# Mutating a minibinder against a DUF6265 family protein

The binder covers a surface of β-strands and neighbouring loops, where hydrophobic side chains mingle with charged ones. That surface belongs to a DUF6265 family protein from Flavobacteriaceae, possibly a single domain of it. All structures and binding outcomes here are computed predictions, with no measurements behind them.

Target sequence: MVIAIRIGFFISCKNEQKELVKSLKSYDQIEDLQWLIGNWSNITNEQQSYENWSKLNNSTIFSHSFALVKKDTVFAEHITVEQVENGLYLTVVGYREEADMPITFKKIPSEKGIFTFENPKHAFPTRISYSNPETNAIHAWIEGTIEGELRKMDFNFKRE

Starting binder, 89 residues: EIKIVVGRAGIFYPPDSDDPDLKALLARIRSIRIEDIDPDGDRYRVRARALLKDGEELDVDLLIDNKSLDPMELIKKVLKAVLDELENR

Co-folded model of the target and the binder:
Amino acid sequence: MVIAIRIGFFISCKNEQKELVKSLKSYDQIEDLQWLIGNWSNITNEQQSYENWSKLNNSTIFSHSFALVKKDTVFAEHITVEQVENGLYLTVVGYREEADMPITFKKIPSEKGIFTFENPKHAFPTRISYSNPETNAIHAWIEGTIEGELRKMDFNFKRE
Amino acid sequence: EIKIVVGRAGIFYPPDSDDPDLKALLARIRSIRIEDIDPDGDRYRVRARALLKDGEELDVDLLIDNKSLDPMELIKKVLKAVLDELENR
Repeated sequence: MVIAIRIGFFISCKNEQKELVKSLKSYDQIEDLQWLIGNWSNITNEQQSYENWSKLNNSTIFSHSFALVKKDTVFAEHITVEQVENGLYLTVVGYREEADMPITFKKIPSEKGIFTFENPKHAFPTRISYSNPETNAIHAWIEGTIEGELRKMDFNFKRE
Repeated sequence: EIKIVVGRAGIFYPPDSDDPDLKALLARIRSIRIEDIDPDGDRYRVRARALLKDGEELDVDLLIDNKSLDPMELIKKVLKAVLDELENR
């Protein structure tokens, strides 16, 4: 009968909407970092520095970060940011992956627009911060709290 | 001039040099990291490790006045300690 067909149609649409809502589980902290995706540089007469951020999956972004001096690569790092449950983790792997140990920093509360990651067991830095002061700018810094004094080193990039 | 490159986790990489003797020492270093910074009275004890290009590791231990803990100045003092140790071997 026509009524049974209409009931089956409404049930199917309702189930598809429920499954869509369940599948919309988001990685909100990674979504807050979507501005970071892209290619970024800081070019001076003496050094060419790059941070190239890509999306690996919905919960993970990564960077190939490197610097050139006189056309020679003087460092290269991989940086991964991953959301696991309600935690957000930044991991740095240095120049030669097989020779380097990864160093992981966990996101801590910070001012709006600033993403700060901390590892209190690391000697220096204990914190890495990223911010987007203008649409096409990164202001990042590393810092350490040593006996009540906060010391930092800044990194600034423009979008290419 | 200053060509020390510092990574996001504080690993740093030595510069090149036009001085042939300094260039030879710098070329032996792959990377340097600071392992520990601990208070020691009015100063700080800094322990660092250099990874050499031949795969060996070199440890240095230095005492730094509290006023000298600016990150770039700390990095320069550690690099000097590594270079001094390499010269003595």

Each variant is made from, and compared with, the current lead, initially the starting binder. Mutated residues belong to the binder, and the partners they contact belong to the target.

## p.Val6Tyr + p.Gly7Ala

Q: In the first strand, Val6 rests on Met153 and Gly7 grazes Glu77, Ile142 and Phe155. Would adopting this variant improve predicted binding?

A: No, it is a large setback. No reliable complex emerges, perhaps because this stretch lies too close to the target for bigger side chains.

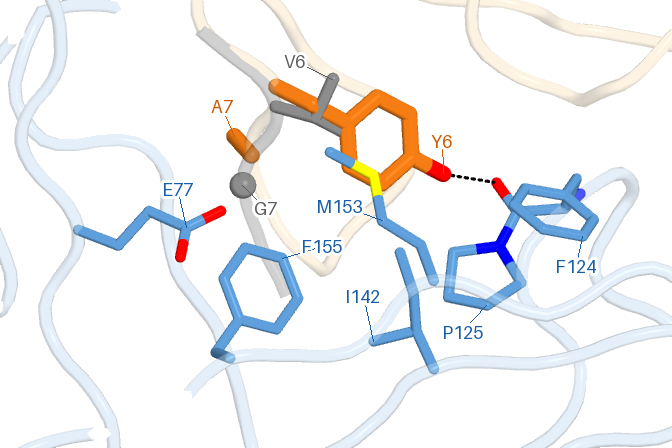
p.Val6Tyr + p.Gly7Ala near Glu77, Met153 and Phe155, with old side chains gray, new ones orange and target residues blue. In every panel, a dashed line is a polar contact in that particular model; the text goes by what most predictions agree on, which may be fewer bonds.

## p.Tyr13Leu + p.Leu83Phe

Q: Tyr13, in strand two, lies against Phe75, while helical Leu83 has no lasting partner. Which way, if any, does predicted binding move?

A: Sharply downward. Leu13 touches Val74 and Phe75, Phe83 finds no partner, and binder Ala9 loses Ile103 and Phe105. Aromatic packing on Phe75 may matter, though either mutation could be responsible.

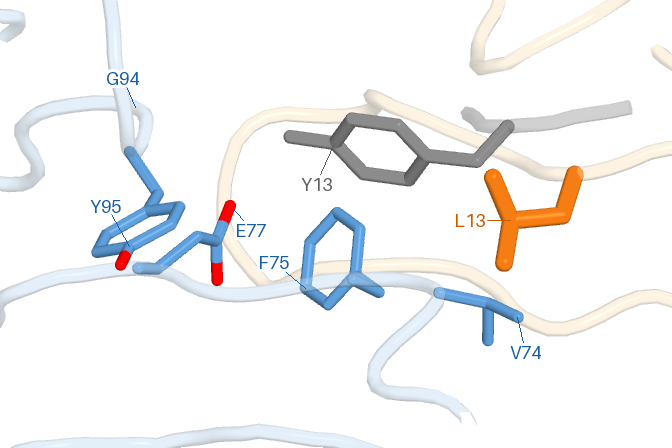
p.Tyr13Leu beside Val74 and Phe75.

## p.Arg8Tyr + p.Leu69Phe

Q: Loop residue Arg8 salt-bridges Glu51, hydrogen-bonds to Glu77 through the backbone, and packs against Ile79, Phe155 and Phe157. Leu69, in another loop, brushes Ile146 and Arg151. Is this variant predicted to out-bind the current lead?

A: No, it falls far short. Tyr8 hydrogen-bonds to Glu51 and Tyr130, and Phe69 settles against Phe124, Ile146 and Arg151. However, binder Ala9 loses Val92, Ile103 and Phe105, so a rigid ring may distort its loop.

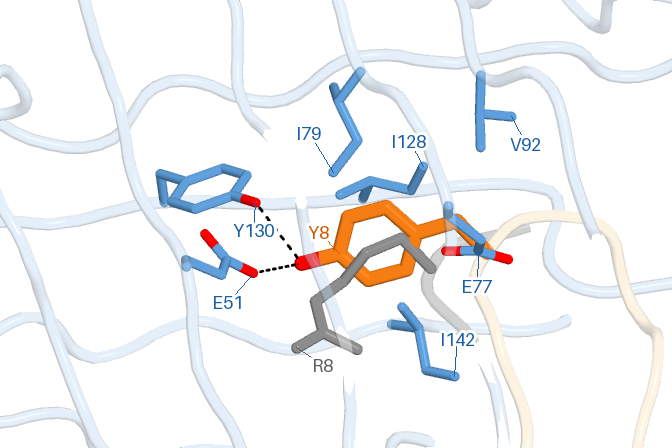
p.Arg8Tyr among Glu51, Ile79 and Tyr130.

## p.Arg8Met + p.Glu35Asp

Q: Arg8 pairs with Glu51, and Glu35, in strand three, skims Ala123. Would this variant be a predicted upgrade?

A: No, it is a lateral change, and the current lead stays. Met8 nestles among Ile79, Ile128, Tyr130, Ile142 and Phe155, while Asp35 still skims Ala123. Flexible hydrophobic packing may offset the lost salt bridge.

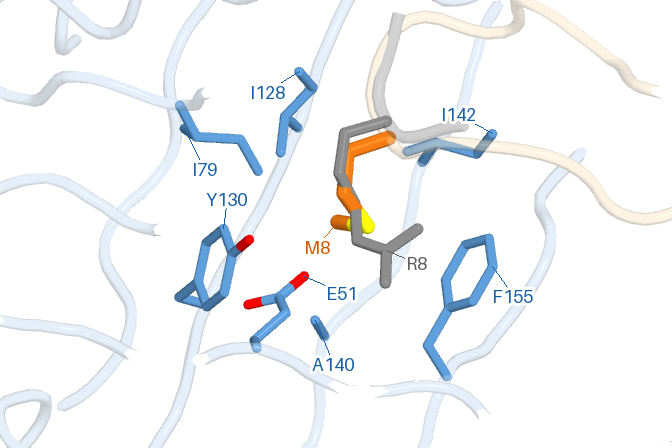
p.Arg8Met among Ile79, Ile128, Tyr130 and Phe155.

## p.Pro15Thr + p.Asp36Ser

Q: Pro15, in strand two, makes no stable contact, and Asp36, in strand three, grazes Ala123. Where does predicted binding go?

A: Upward, and both mutations enter the current lead. Thr15 reaches Val74, while Ser36 still grazes Ala123. Threonine suits strands better than proline, which may help, but neither mutation is tested alone.

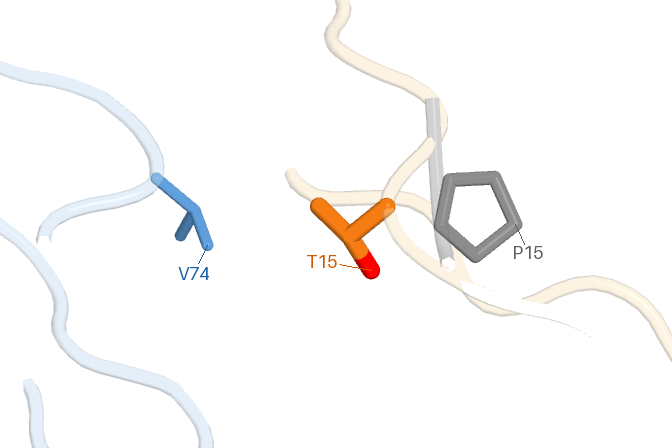
p.Pro15Thr beside Val74.

## p.Lys3Ser + p.Arg8Leu

Q: Lys3, in the first strand, salt-bridges Glu46, as Arg8 does Glu51. Can this variant beat the current lead in the models?

A: No, it falls short. Ser3 loses contact, and Leu8 packs against Ile128, Tyr130, Ile142 and Phe155. Hydrophobic packing probably cannot cover the loss of both salt bridges.

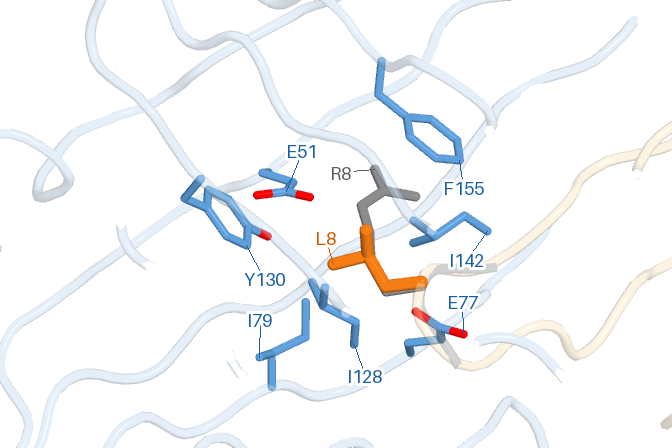
p.Arg8Leu among Ile128, Tyr130, Ile142 and Phe155.

## p.Val5Leu + p.Gly7Ile

Q: First-strand Val5 sits on Val74 and Phe75, and Gly7 skims Phe75, Glu77, Ile142 and Phe155. Would switching improve predicted binding?

A: No, it is a severe setback, with no trustworthy pose. Both variants that replace Gly7 lose the pose, suggesting there is no room for a side chain.

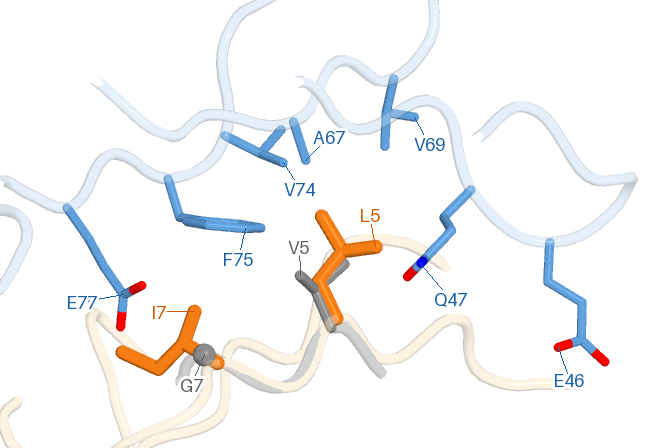
p.Val5Leu + p.Gly7Ile near Val74, Phe75 and Glu77.

## p.Tyr44Pro + p.Ile75Tyr

Q: Tyr44, in strand four, leans on Ile146, and helical Ile75 brushes Met153. In what direction, if any, is binding expected to move?

A: Downward. Pro44 meets Glu147 instead, and Tyr75 gains Phe124 and Met153. Proline lacks a backbone NH and may weaken its strand, outweighing the added packing.

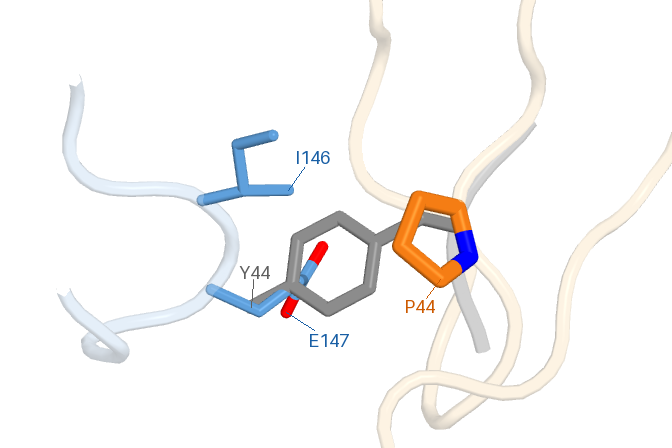
p.Tyr44Pro beside Ile146 and Glu147.

## p.Val5Leu + p.Leu51Ile

Q: Val5 covers Val74 and Phe75, while binder Leu51, in strand four, has no steady partner. Is this variant predicted to bind more tightly?

A: No, it is weaker. Leu5 keeps both partners and Ile51 gains none, but the binder shifts and its Arg8 loses Phe157. The longer leucine may nudge the strand out of place.

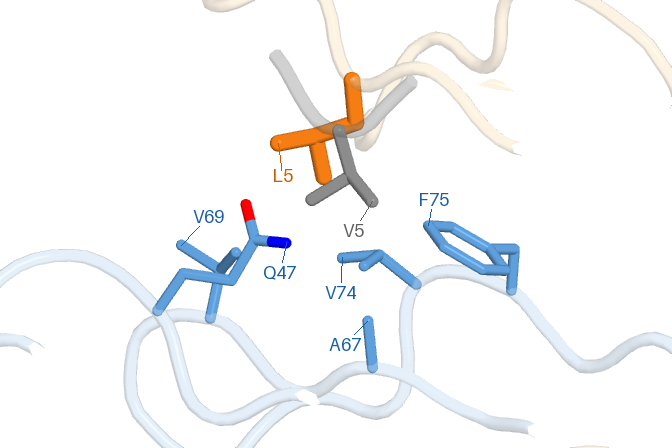
p.Val5Leu against Val74 and Phe75.

## p.Arg8Glu + p.Ile11Ser

Q: Arg8 engages Glu51 and Glu77, while Ile11, in strand two, lacks a regular contact. Would this variant improve on the current lead's predicted binding?

A: No, it is a major setback. Glu8 sits near both glutamates, Ser11 grazes Glu77, and the binder shifts, losing its Lys3 salt bridge. Charge repulsion is the likely cause.

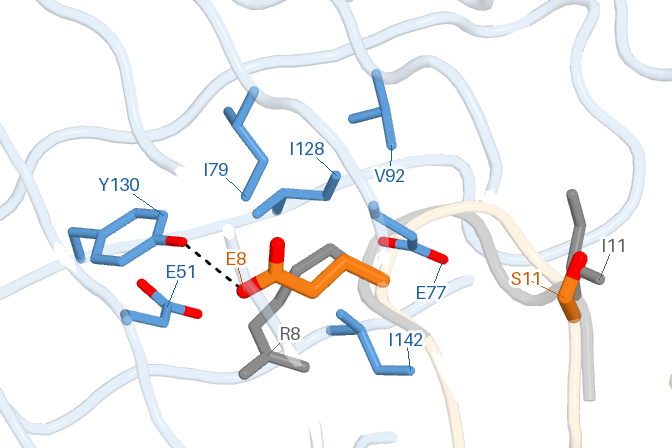
p.Arg8Glu + p.Ile11Ser near Glu51, Glu77 and Tyr130.

## p.Arg33Glu + p.Tyr44Phe

Q: Arg33, in strand three, salt-bridges Asp100, and Tyr44 rests on Ile146. Which way, if any, does modelled binding move?

A: It stays about level, so the current lead remains. Glu33 only brushes Ile103 and His122, while Phe44 keeps Ile146. Both the salt bridge and the hydroxyl appear dispensable.

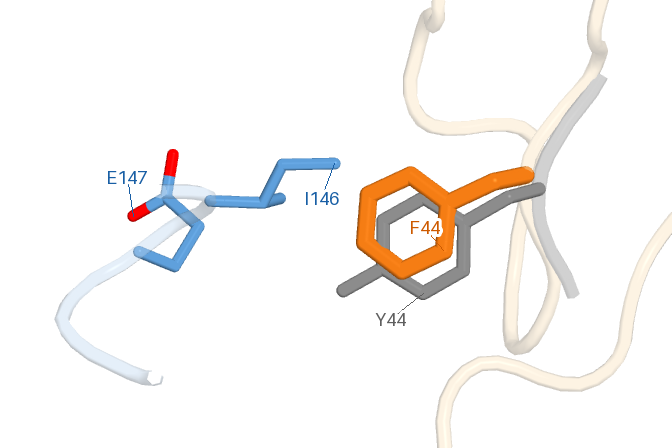
p.Tyr44Phe beside Ile146 and Glu147.

## p.Val6Leu + p.Ile34Leu

Q: Val6 contacts Met153, and Ile34, in strand three, skims Ala123 and Phe124. Can this variant out-bind the current lead in prediction?

A: No, it trails badly. Leu6 adds Ile142 and Phe155, and Leu34 keeps its light contacts, so the interface does not explain the loss. Both strands may prefer β-branched residues.

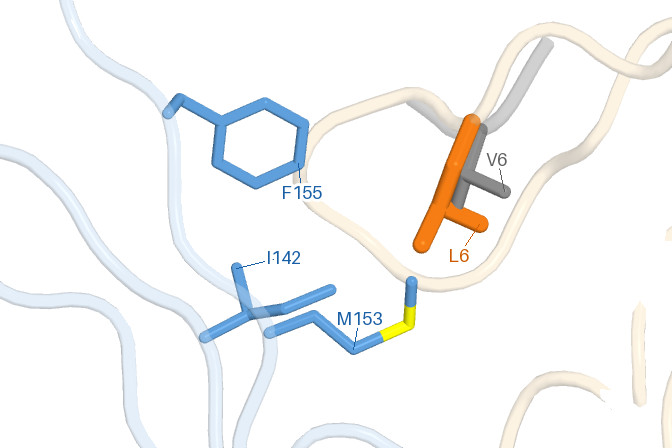
p.Val6Leu among Ile142, Met153 and Phe155.

## p.Ala9Met + p.Arg30Ala

Q: Loop residue Ala9 touches Val92, and Arg30, in strand three, lies near the like-charged Arg96. Would adopting this variant help predicted binding?

A: No, it is a setback. Ala30 removes the charge conflict and Met9 reaches Val92, Val93 and Ile103, but binder Arg8 loses Ile79. Extra bulk may displace the loop.

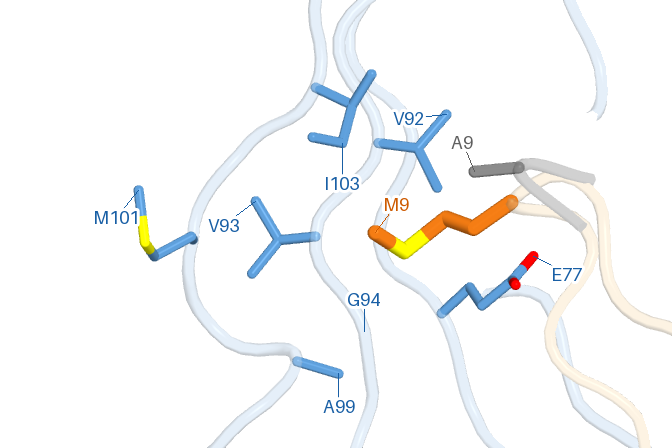
p.Ala9Met among Val92, Val93 and Ile103.

## p.Gly10Leu + p.Glu35Asp

Q: Gly10, opening strand two, grazes Phe124 and Pro125, and Glu35 brushes Ala123. Where does predicted binding head?

A: Steeply downward, with no dependable pose. Since p.Glu35Asp appeared in an earlier tie, crowding by Leu10 is the likelier cause.

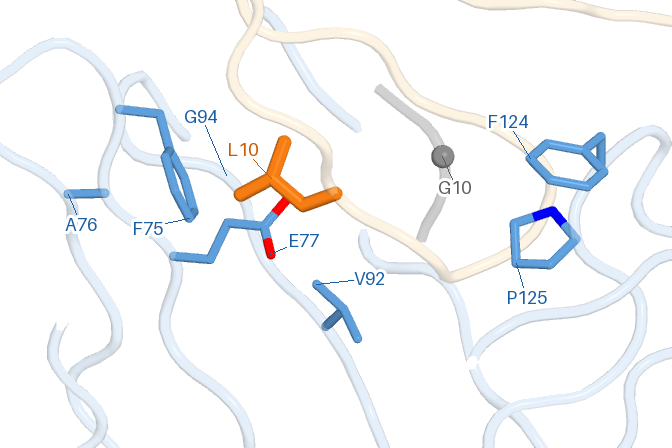
p.Gly10Leu, overlaid on the earlier design's pose, near Phe124 and Pro125.

## p.Lys3Met + p.Ala9Val

Q: Lys3 pairs with Glu46, and Ala9 sits on Val92. Is this variant expected to outdo the current lead?

A: No, it falls far behind, and cannot be placed with confidence. Methionine cannot form the salt bridge and valine may crowd the loop, but their effects cannot be separated.

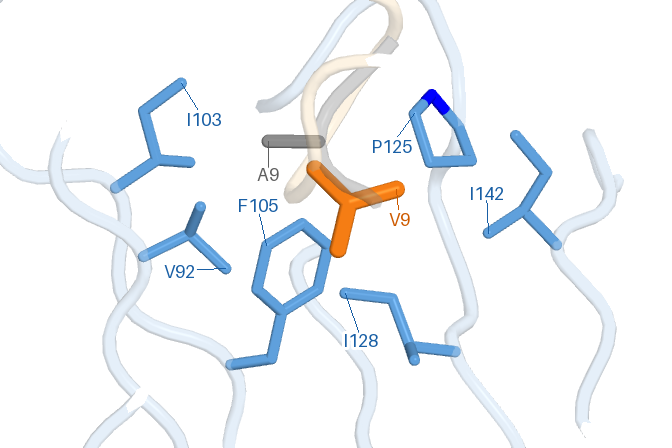
p.Ala9Val, overlaid on the earlier design's pose, near Val92, Ile103 and Phe105.

## p.Ile11Arg + p.Pro71Ile

Q: Ile11 has no lasting partner, while Pro71, in the second helix, packs against Phe124, Leu150 and Arg151. Would switching improve predicted binding?

A: Yes, it is an improvement, and both mutations join the current lead. Arg11 hydrogen-bonds to the Met101 backbone, Ile71 keeps only Phe124, and binder Arg30 and Ser31 now engage Glu98. These new links plausibly help, though the credit cannot be divided.

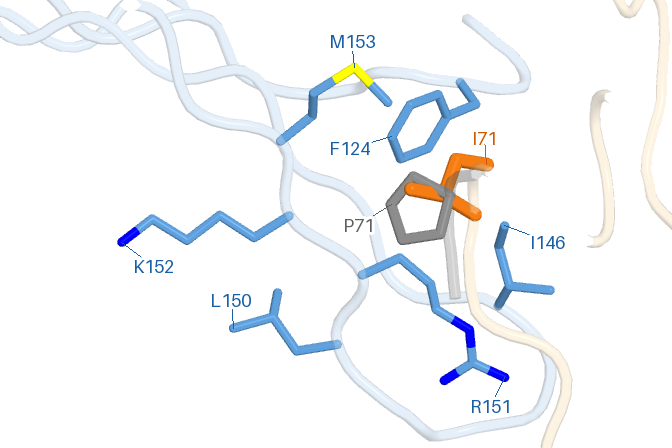
p.Pro71Ile near Phe124, Leu150 and Arg151.

## p.Lys3Glu + p.Thr15Ile

Q: Lys3 salt-bridges Glu46, and Thr15 rests on Val74. In what direction, if any, does predicted binding move?

A: Far downward, with no credible complex. Glu3 would probably repel Glu46, although Ile15 may contribute.

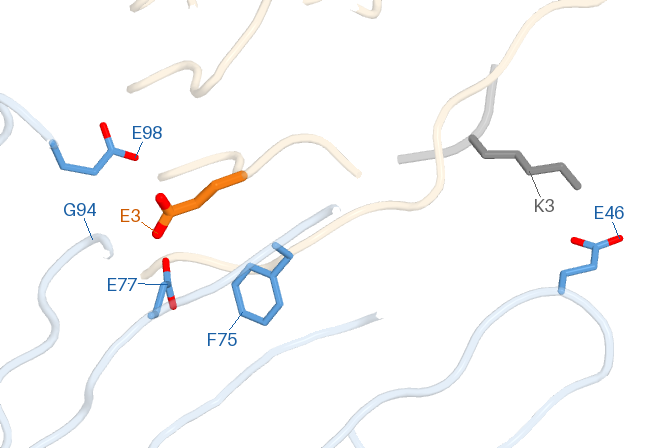
p.Lys3Glu, overlaid on the earlier design's pose, near Glu46.

## What this target wants from a binder

The best design carries p.Ile11Arg + p.Pro15Thr + p.Asp36Ser + p.Pro71Ile and is predicted to bind better than the start, with a confidently modelled interface.

Final binder: EIKIVVGRAGRFYPTDSDDPDLKALLARIRSIRIESIDPDGDRYRVRARALLKDGEELDVDLLIDNKSLDIMELIKKVLKAVLDELENR

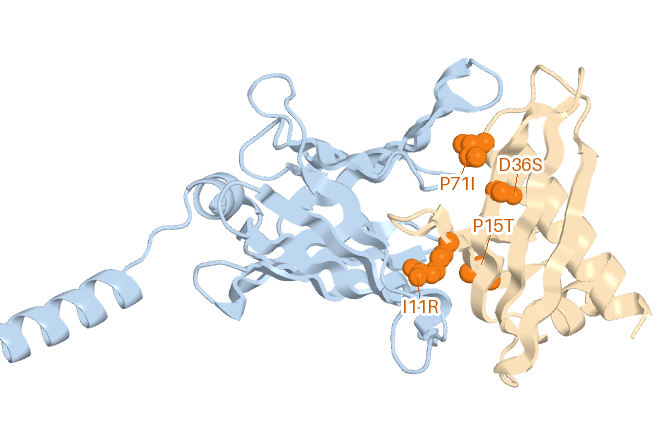
The final complex, with the target pale blue, the binder pale orange and side chains that differ from the start as orange spheres.

The predictions favor a snug fit along the binder's first two strands and their connecting loop, although paired mutations make each assignment an inference. They favor Lys3 opposite target Glu46, compact Val5 and Val6 on Phe75 and Met153, glycine at 7 and 10, and a small Ala9 against Val92. Position 8 suits a long, flexible side chain: arginine reaches Glu51, and methionine appears comparable.

Further along, they favor Arg11 bonding to the target's Met101 backbone, Tyr13 on Phe75, Thr15 on Val74, an aromatic ring at 44 on Ile146, and Ile71 on Phe124. They disfavor acidic residues at 3 or 8, added bulk at 5, 6, 7, 9 or 10, and proline at 44, even where a mutation brings new contacts.